Mutating an antibody Fv against a Paraglaciecola CPCC domain

The target is a cysteine-rich CPCC domain-containing protein from Paraglaciecola: MSEISGEPATLFACPCCHYRTLTSQGAYEICTVCFWEDDGASEPDDNSSPNHMSVAQGQINFAKFGACDRDMLNHVDPEGKHKYLRASH

The starting Fv, with heavy chain (HC) and light chain (LC) each numbered sequentially: VH: QVQLQQSGPELVRPGVSVKISCKGSGYTFTKYAMHWVKQSHAKSLEWIGVFYLLFGYINYNQKFKGRATMTVDKSSSTAYMELARLTSEDSAIYYCAREPIGINPELYQFYWGQGTSVTVSS VL: DIVLTQSPASLAVSLGQRATISCRASESVKLKDINYLNWFQQKPGQPPKLLISAGSYLASGVPARFIGSGSGTDFSLNIHPVEEDDTAMYFCQQTLSDPYTFGGGTKLEIK

Here is the predicted structure of the unmutated complex.
Amino acid sequence: MSEISGEPATLFACPCCHYRTLTSQGAYEICTVCFWEDDGASEPDDNSSPNHMSVAQGQINFAKFGACDRDMLNHVDPEGKHKYLRASH
Amino acid sequence: QVQLQQSGPELVRPGVSVKISCKGSGYTFTKYAMHWVKQSHAKSLEWIGVFYLLFGYINYNQKFKGRATMTVDKSSSTAYMELARLTSEDSAIYYCAREPIGINPELYQFYWGQGTSVTVSS
Amino acid sequence: DIVLTQSPASLAVSLGQRATISCRASESVKLKDINYLNWFQQKPGQPPKLLISAGSYLASGVPARFIGSGSGTDFSLNIHPVEEDDTAMYFCQQTLSDPYTFGGGTKLEIK
Repeated sequence: MSEISGEPATLFACPCCHYRTLTSQGAYEICTVCFWEDDGASEPDDNSSPNHMSVAQGQINFAKFGACDRDMLNHVDPEGKHKYLRASH
Repeated sequence: QVQLQQSGPELVRPGVSVKISCKGSGYTFTKYAMHWVKQSHAKSLEWIGVFYLLFGYINYNQKFKGRATMTVDKSSSTAYMELARLTSEDSAIYYCAREPIGINPELYQFYWGQGTSVTVSS
Repeated sequence: DIVLTQSPASLAVSLGQRATISCRASESVKLKDINYLNWFQQKPGQPPKLLISAGSYLASGVPARFIGSGSGTDFSLNIHPVEEDDTAMYFCQQTLSDPYTFGGGTKLEIK
């Protein structure tokens, strides 16, 4: 990646929590706010193999528990919501 | 003020369906989860399912899956629950209930409609 | 499914005394530091009304004489002092896992 100049001014929104945490889309990057692994699933009914749930289920889990998977609560950055902008939804 | 207004009592024969409505007012209808709960004459409460309107997600209790159908009409802020193939065991009071999405104890409320009595008679 | 067992099924309590209602879950309803357990009051002919959320948080408009306590699998609702208006059914509910489940209820009567 040595020839990439100009840090992306825009981070991409995580499909699960909508916080702009992702440097790319569909590249299996893990969102630091909700711990969602972004495999390119984006529509509510899309199933995400690495997360073992649909996008909608991850969204509900984040809203209810604070992580895309309740078993991953200890892995999320507790300050993450303060470090990133949330996309409007 | 928050209000969940349910449709009136139903008296139906076995084998038919009933569709109950629940009109929400005084709040942003799509920002809350809508639950349906059955209360039998024995006072027991049984969860039928939830519609997470914000996320477009529905989940049913397995005991009702295939018989219960939950829908919403966002334009009228009305939720519906249809129960098919009724038997006498379905005679009960049916409630809609609104739950906030998220965990904030100071804002948490589980607000219930007035209930709809369904009587299945032969 | 998480089964909630309430005890007793009914109790009669004198005015001004303490009523204690127990709710035991078949598995923990605690995740991290939050107990996903509610208590409801239901008076005859009325829908349930939320009293306590998250095991111990008093719902808006509910008198402080309603005290929720416990954690994990063992919870209690204490009412002290008991008043005549407290005659009702009381239910616990867990909201951790689908399906949401309720206890069998406890009937409180004032003697």

All structures and changes in binding described here are computed predictions, and none was measured in the lab.

The first candidate combines HC F55Y with LC Y36L+L96A. HC F55, in CDR-H2, rests on the target's helical Q59 and I60. LC Y36, in CDR-L1, lies against target K64 and F65, while LC L96, in CDR-L3, touches target F65 and R70 and hydrogen-bonds to that arginine through its backbone. Predicted affinity is far lower than at the start, and the complex cannot be modelled reliably. Shrinking two side chains around target F65 may leave its ring poorly covered, though any of the mutations could contribute.

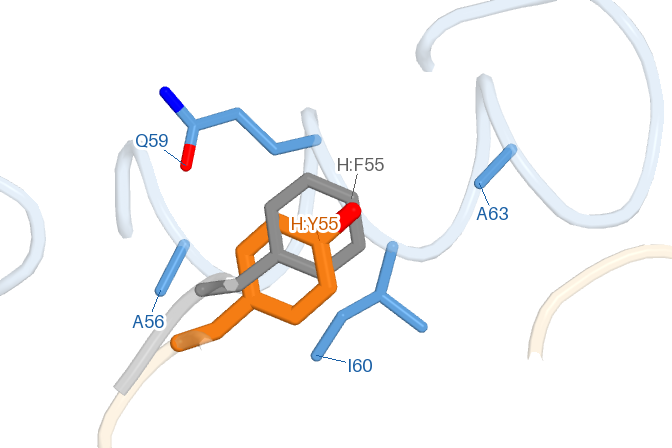
HC F55Y near target A56, Q59, I60 and A63, with the old side chain gray, the new one orange and target residues blue. These views use one predicted model apiece and draw its polar contacts as dashes; the text goes by what most predictions agree on, which may be fewer bonds.

Next comes HC F55Y alone, adding a hydroxyl to the ring that meets target Q59 and I60. It scores level with the starting design and is not kept. The tyrosine makes the same contacts as the phenylalanine, so the hydroxyl seems to be merely tolerated. That points to the LC mutations as the likely trouble in the previous candidate.

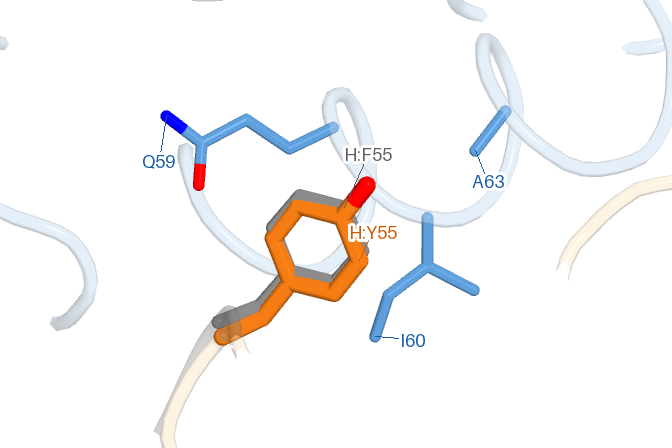
HC F55Y with target Q59, I60 and A63.

HC Y57H is paired with LC L31V. HC Y57, in CDR-H2, leans on target Q57 and I60 and hydrogen-bonds to the glutamine. LC L31, in CDR-L1, reaches target F65, R70 and L73. Predicted affinity hardly moves, and neither mutation is retained. The histidine touches target A56 and I60 without the hydrogen bond, and the valine reaches only R70. Apparently the lost contacts are dispensable, at least in this combination.

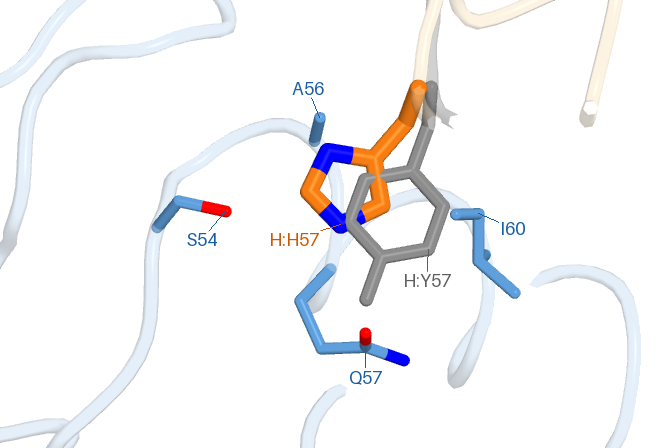
HC Y57H with target S54, A56, Q57 and I60.

The next candidate is HC Y52L with LC L96K+Y100R. HC Y52, another CDR-H2 aromatic, touches target I60. LC L96 sits against target F65 and R70, and LC Y100, in CDR-L3, hydrogen-bonds to target K64. The set is expected to hurt, and it yields no dependable binding mode. Placing positive charges beside target K64 and R70 could well be repulsive, although the loss of the HC ring may also matter.

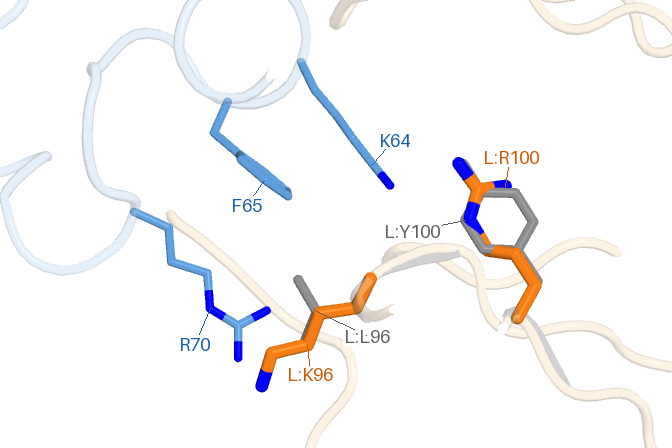
LC L96K+Y100R laid onto the starting design's pose, with target K64, F65 and R70.

HC F55I comes with LC T95E+S97W. Besides the HC F55 ring on target Q59 and I60, this alters two CDR-L3 residues: LC T95, whose backbone hydrogen-bonds to target K64, and LC S97, which hydrogen-bonds to target R70. It scores far below the starting design, and its placement on the target is uncertain. A tryptophan may be too large for the serine's spot, but the three effects cannot be separated.

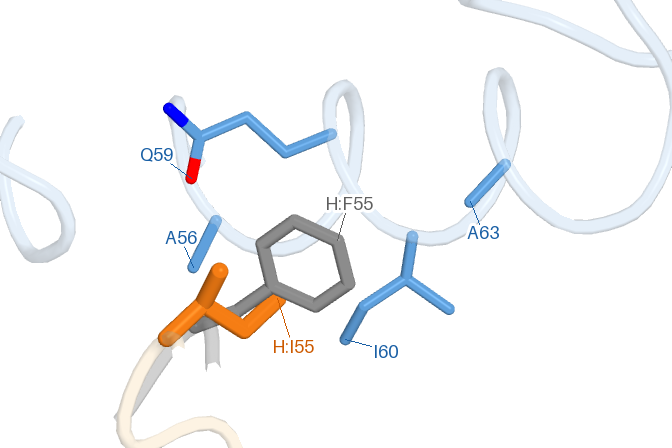
HC F55I laid onto the starting design's pose, with target A56, Q59, I60 and A63.

LC L31F, on its own, replaces the leucine lying among target F65, R70 and L73. Predicted affinity is lower. There is no trustworthy pose to inspect, but here the loss belongs to a single mutation. Since valine was tolerated earlier, the likely problem is that a broad, rigid ring fits this space less well than a compact aliphatic group.

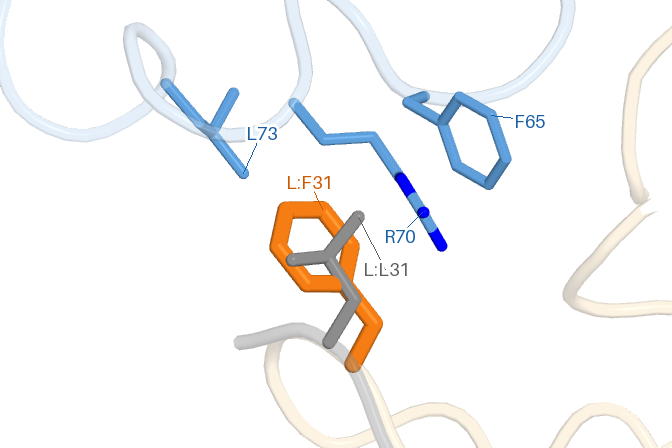
LC L31F with target F65, R70 and L73.

The following candidate carries LC K32R+Y36P+Y100W. LC K32, in CDR-L1, only grazes target L73 and N74. LC Y36 covers target K64 and F65, and LC Y100 supplies a hydrogen bond to K64. Together the mutations are expected to hurt badly, and no convincing complex emerges. Both tyrosines around target K64 are gone, and proline could also distort the local backbone, so there are several plausible causes.

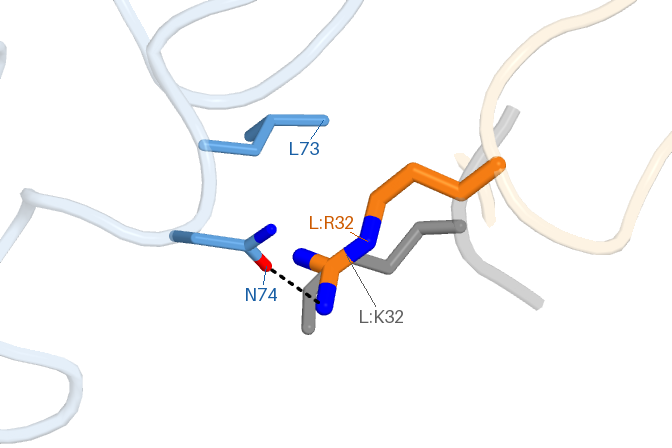
LC K32R with target L73 and N74.

HC F55M is tried with LC L31I+S97G, changing the ring on target Q59 and I60, the leucine by target F65, R70 and L73, and the serine bonded to R70. The candidate scores about the same as the starting design, which stays in place. Methionine keeps the ring's contacts and adds target A56, isoleucine touches only L73, and glycine makes no lasting contact. HC position 55 evidently need not be aromatic, and the serine's hydrogen bond seems to be worth little unless the other mutations compensate.

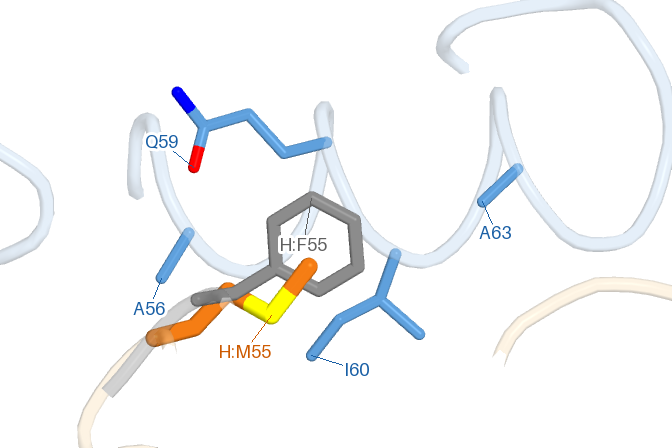
HC F55M with target A56, Q59, I60 and A63.

LC L31N+Y36F+Y100R alters the leucine that meets target F65, R70 and L73, the tyrosine against K64 and F65, and the tyrosine hydrogen-bonded to K64. Predicted affinity is much lower, and the Fv finds no well-defined position on the target. A polar amide may suit the leucine's greasy surroundings poorly. This is also the second loss involving LC Y100R, consistent with repulsion from target K64, although neither candidate isolates it.

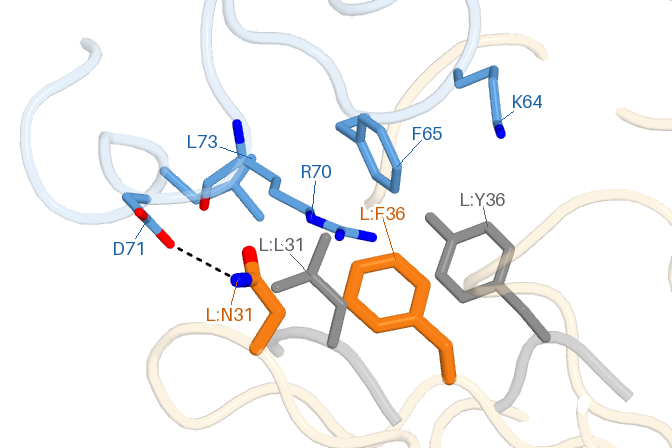
LC L31N+Y36F with target K64, F65, R70, D71 and L73.

HC F55P and LC Y36H replace the aromatic residues on target Q59 and I60 and on target K64 and F65, respectively. The pair scores below the starting design. Proline still meets Q59 and I60 and also reaches target P44 and A56, while histidine holds F65 but loses K64. The shorter ring's lost contact is a reasonable suspect, as is proline's constraint on the CDR-H2 backbone.

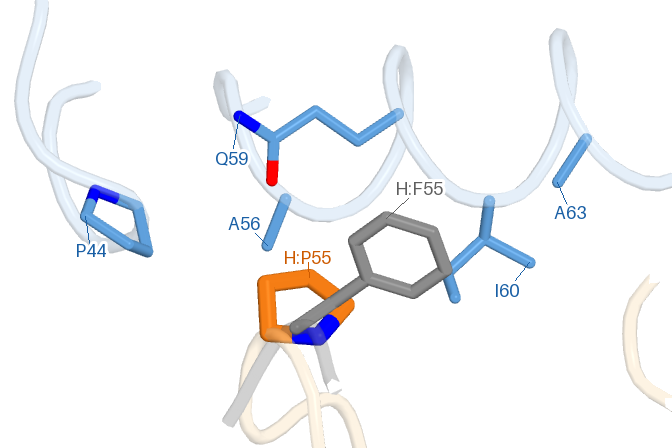
HC F55P with target P44, A56, Q59, I60 and A63.

LC T95I+L96V+S97T changes a continuous stretch of CDR-L3. The backbones of LC T95 and L96 bond to target K64 and R70 respectively, the leucine also touches F65, and LC S97 bonds to R70. This is expected to make little difference and is not carried forward. Both backbone hydrogen bonds survive, although valine gives up the leucine's packing and threonine only brushes R70. The main chain seems to do much of this loop's work.

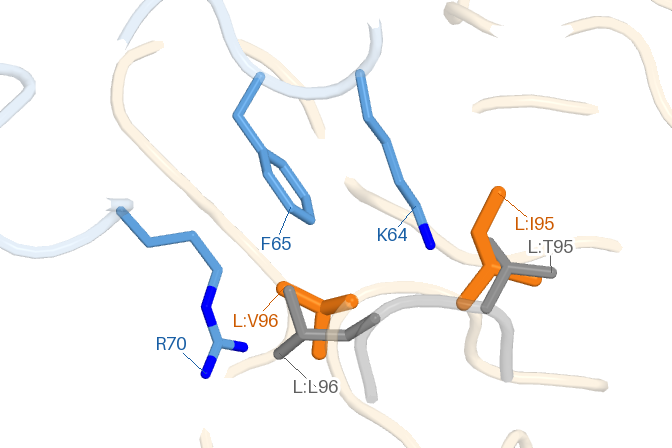
LC T95I+L96V with target K64, F65 and R70.

Next, HC L54Q accompanies LC S97D. HC L54, in CDR-H2, has no persistent contact with the target, whereas LC S97 hydrogen-bonds to target R70. Predicted affinity is higher, making this the best design so far, and both mutations are carried forward. The aspartate forms a salt bridge with R70, while the glutamine remains out of contact. Replacing a neutral hydrogen bond with a charge pair is the likeliest explanation, though LC S97D is not tested alone.

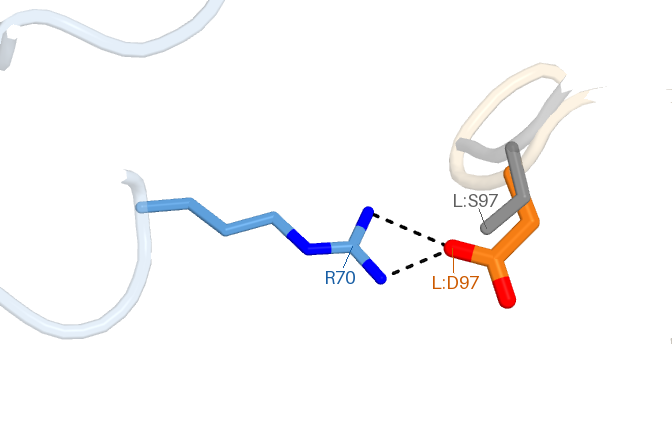
LC S97D with target R70.

On that background come HC F55Y+N104D and LC L31V. HC F55 lies on target Q59 and I60, HC N104 in CDR-H3 does not regularly touch the target, and LC L31 meets target F65, R70 and L73. The combination is expected to help, and all three mutations are kept. The tyrosine preserves the ring's contacts, the valine touches just R70, and the aspartate stays off the target. HC F55Y and LC L31V appeared earlier in neutral candidates, which hints at an indirect effect of HC N104D, but the contacts do not explain the gain.

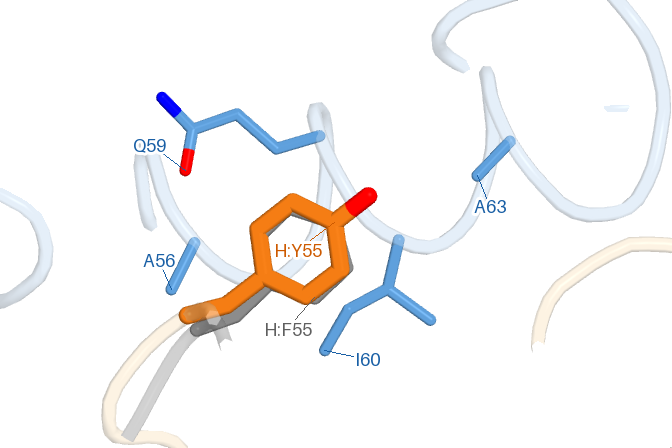
HC F55Y with target A56, Q59, I60 and A63.

LC V31W+Y36F is then built on this design, in which LC V31 touches target R70 and LC Y36 both lies against target K64 and F65 and hydrogen-bonds to the K64 backbone. It scores far below the best design so far. Tryptophan reaches target F65, R70 and L73, and LC K32 settles against L73, so broader contact is no guarantee of a better prediction. Phenylalanine keeps the tyrosine's packing but loses its hydrogen bond. That loss may matter, and so may the bulk at LC position 31, as LC L31F suggested.

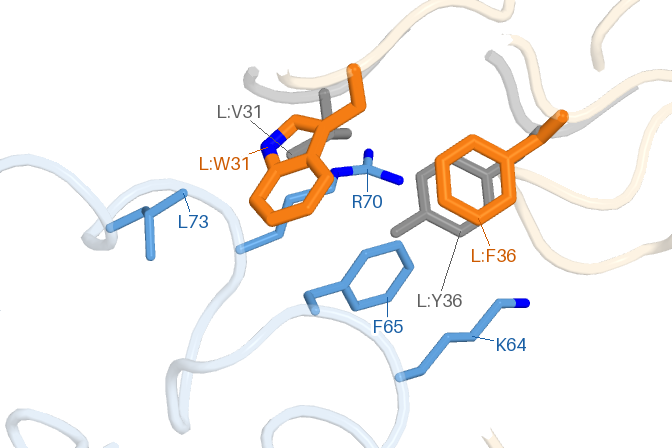
LC V31W+Y36F with target K64, F65, R70 and L73.

HC P100N changes a CDR-H3 proline that makes no sustained contact with the target. Predicted affinity is higher, and this becomes the best design so far. The asparagine does not engage the target either, but nearby HC I101 now touches target A63 and HC I103 touches target F65. Removing the proline probably frees the backbone enough for both isoleucines to settle onto these hydrophobic side chains.

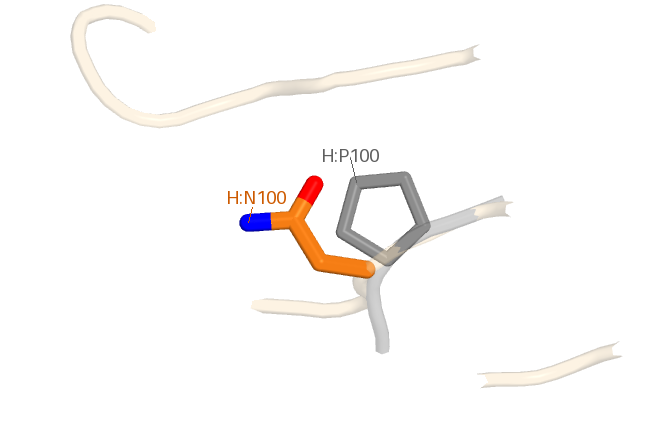
HC P100N, with no target residue close enough to be drawn.

LC L96V now appears alone, shortening the leucine that touches target F65 and R70 and bonds to R70 through its backbone. It scores on a par with the best design so far, and the leucine stays. Valine retains the hydrogen bond and the F65 contact but no longer rests against R70, while LC V31 picks up F65. A slightly smaller hydrophobic group appears sufficient here.

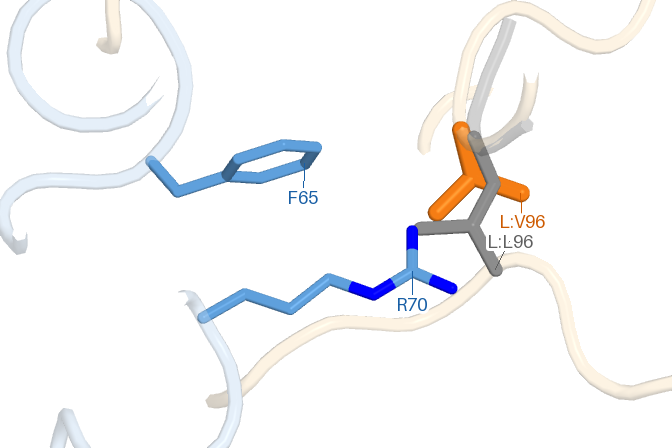
LC L96V with target F65 and R70.

LC K32V+T95E replaces the lysine that skims target L73 and N74 and the threonine whose backbone bonds to target K64. The pair is expected to hurt and is set aside. Valine makes firmer contact with L73 and glutamate keeps the backbone bond, so the contacts offer no clear cause. The glutamate gains no salt bridge with K64, and may bring a charge into the interface without a partner.

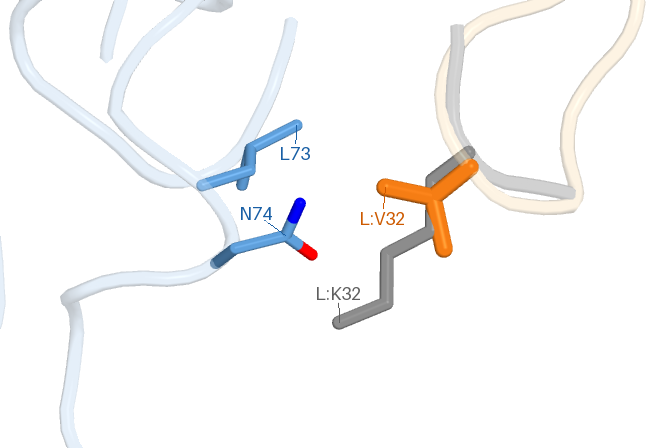
LC K32V with target L73 and N74.

HC Y57Q+I101W is combined with LC L96V. HC Y57 lies along target A56, Q57 and I60 and hydrogen-bonds to the glutamine, HC I101 touches target I60 and A63, and LC L96 meets target F65 and R70. Predicted affinity is far lower than for the best design so far, and the modelled docking becomes unreliable. LC L96V was neutral alone, so suspicion falls on the HC mutations. Tryptophan may crowd the target helix, or HC position 57 may need a ring, which histidine preserved and glutamine does not.

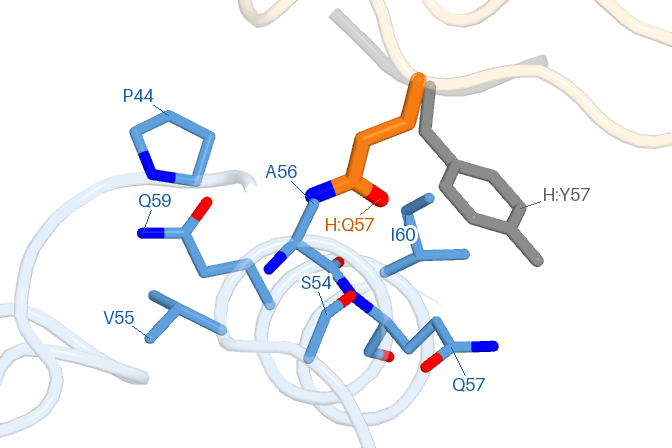
HC Y57Q laid onto the pose of the best design so far, with target A56, Q57, Q59, I60 and their neighbours.

The best design overall carries HC L54Q+F55Y+P100N+N104D and LC L31V+S97D. Its predicted affinity is far higher than at the start, and its interface is modelled with confidence.

Its sequence is: VH: QVQLQQSGPELVRPGVSVKISCKGSGYTFTKYAMHWVKQSHAKSLEWIGVFYLQYGYINYNQKFKGRATMTVDKSSSTAYMELARLTSEDSAIYYCARENIGIDPELYQFYWGQGTSVTVSS VL: DIVLTQSPASLAVSLGQRATISCRASESVKVKDINYLNWFQQKPGQPPKLLISAGSYLASGVPARFIGSGSGTDFSLNIHPVEEDDTAMYFCQQTLDDPYTFGGGTKLEIK

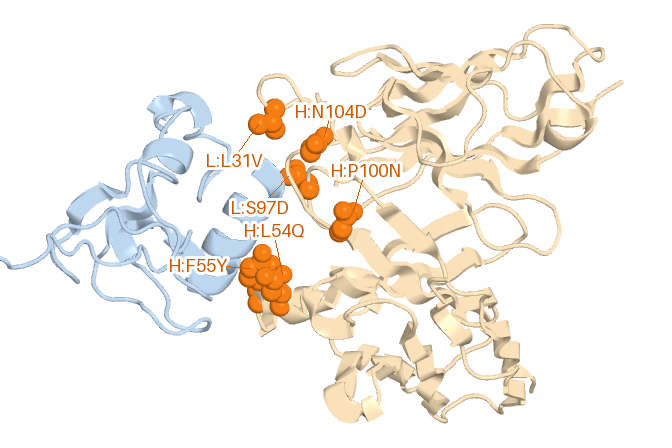
The whole final complex, with the target pale blue, the binder pale orange and the side chains that differ from the start as orange spheres.

The predictions favor a binder that covers target I60, A63 and F65 with hydrophobic groups and offers polar partners to target K64 and R70. HC Y52, Y55 and Y57 gather around I60, with phenylalanine or methionine also acceptable at HC 55 and histidine at HC 57. HC I101 and I103 extend that cover to A63 and F65, helped by asparagine in place of proline at HC 100. On the light chain, the predictions favor keeping tyrosines at 36 and 100 to hydrogen-bond with target K64, preserving the backbone bonds from 95 and 96, using compact aliphatic residues at 31 and 96, and placing aspartate at 97 opposite target R70.

An aromatic ring at LC 31 is the clearest thing to avoid. The other warnings come from combined mutations and are less certain: positive charges at LC 96 or 100, any replacement of LC Y36, glutamate at LC 95, glutamine at HC 57, and tryptophan at LC 97 or HC 101.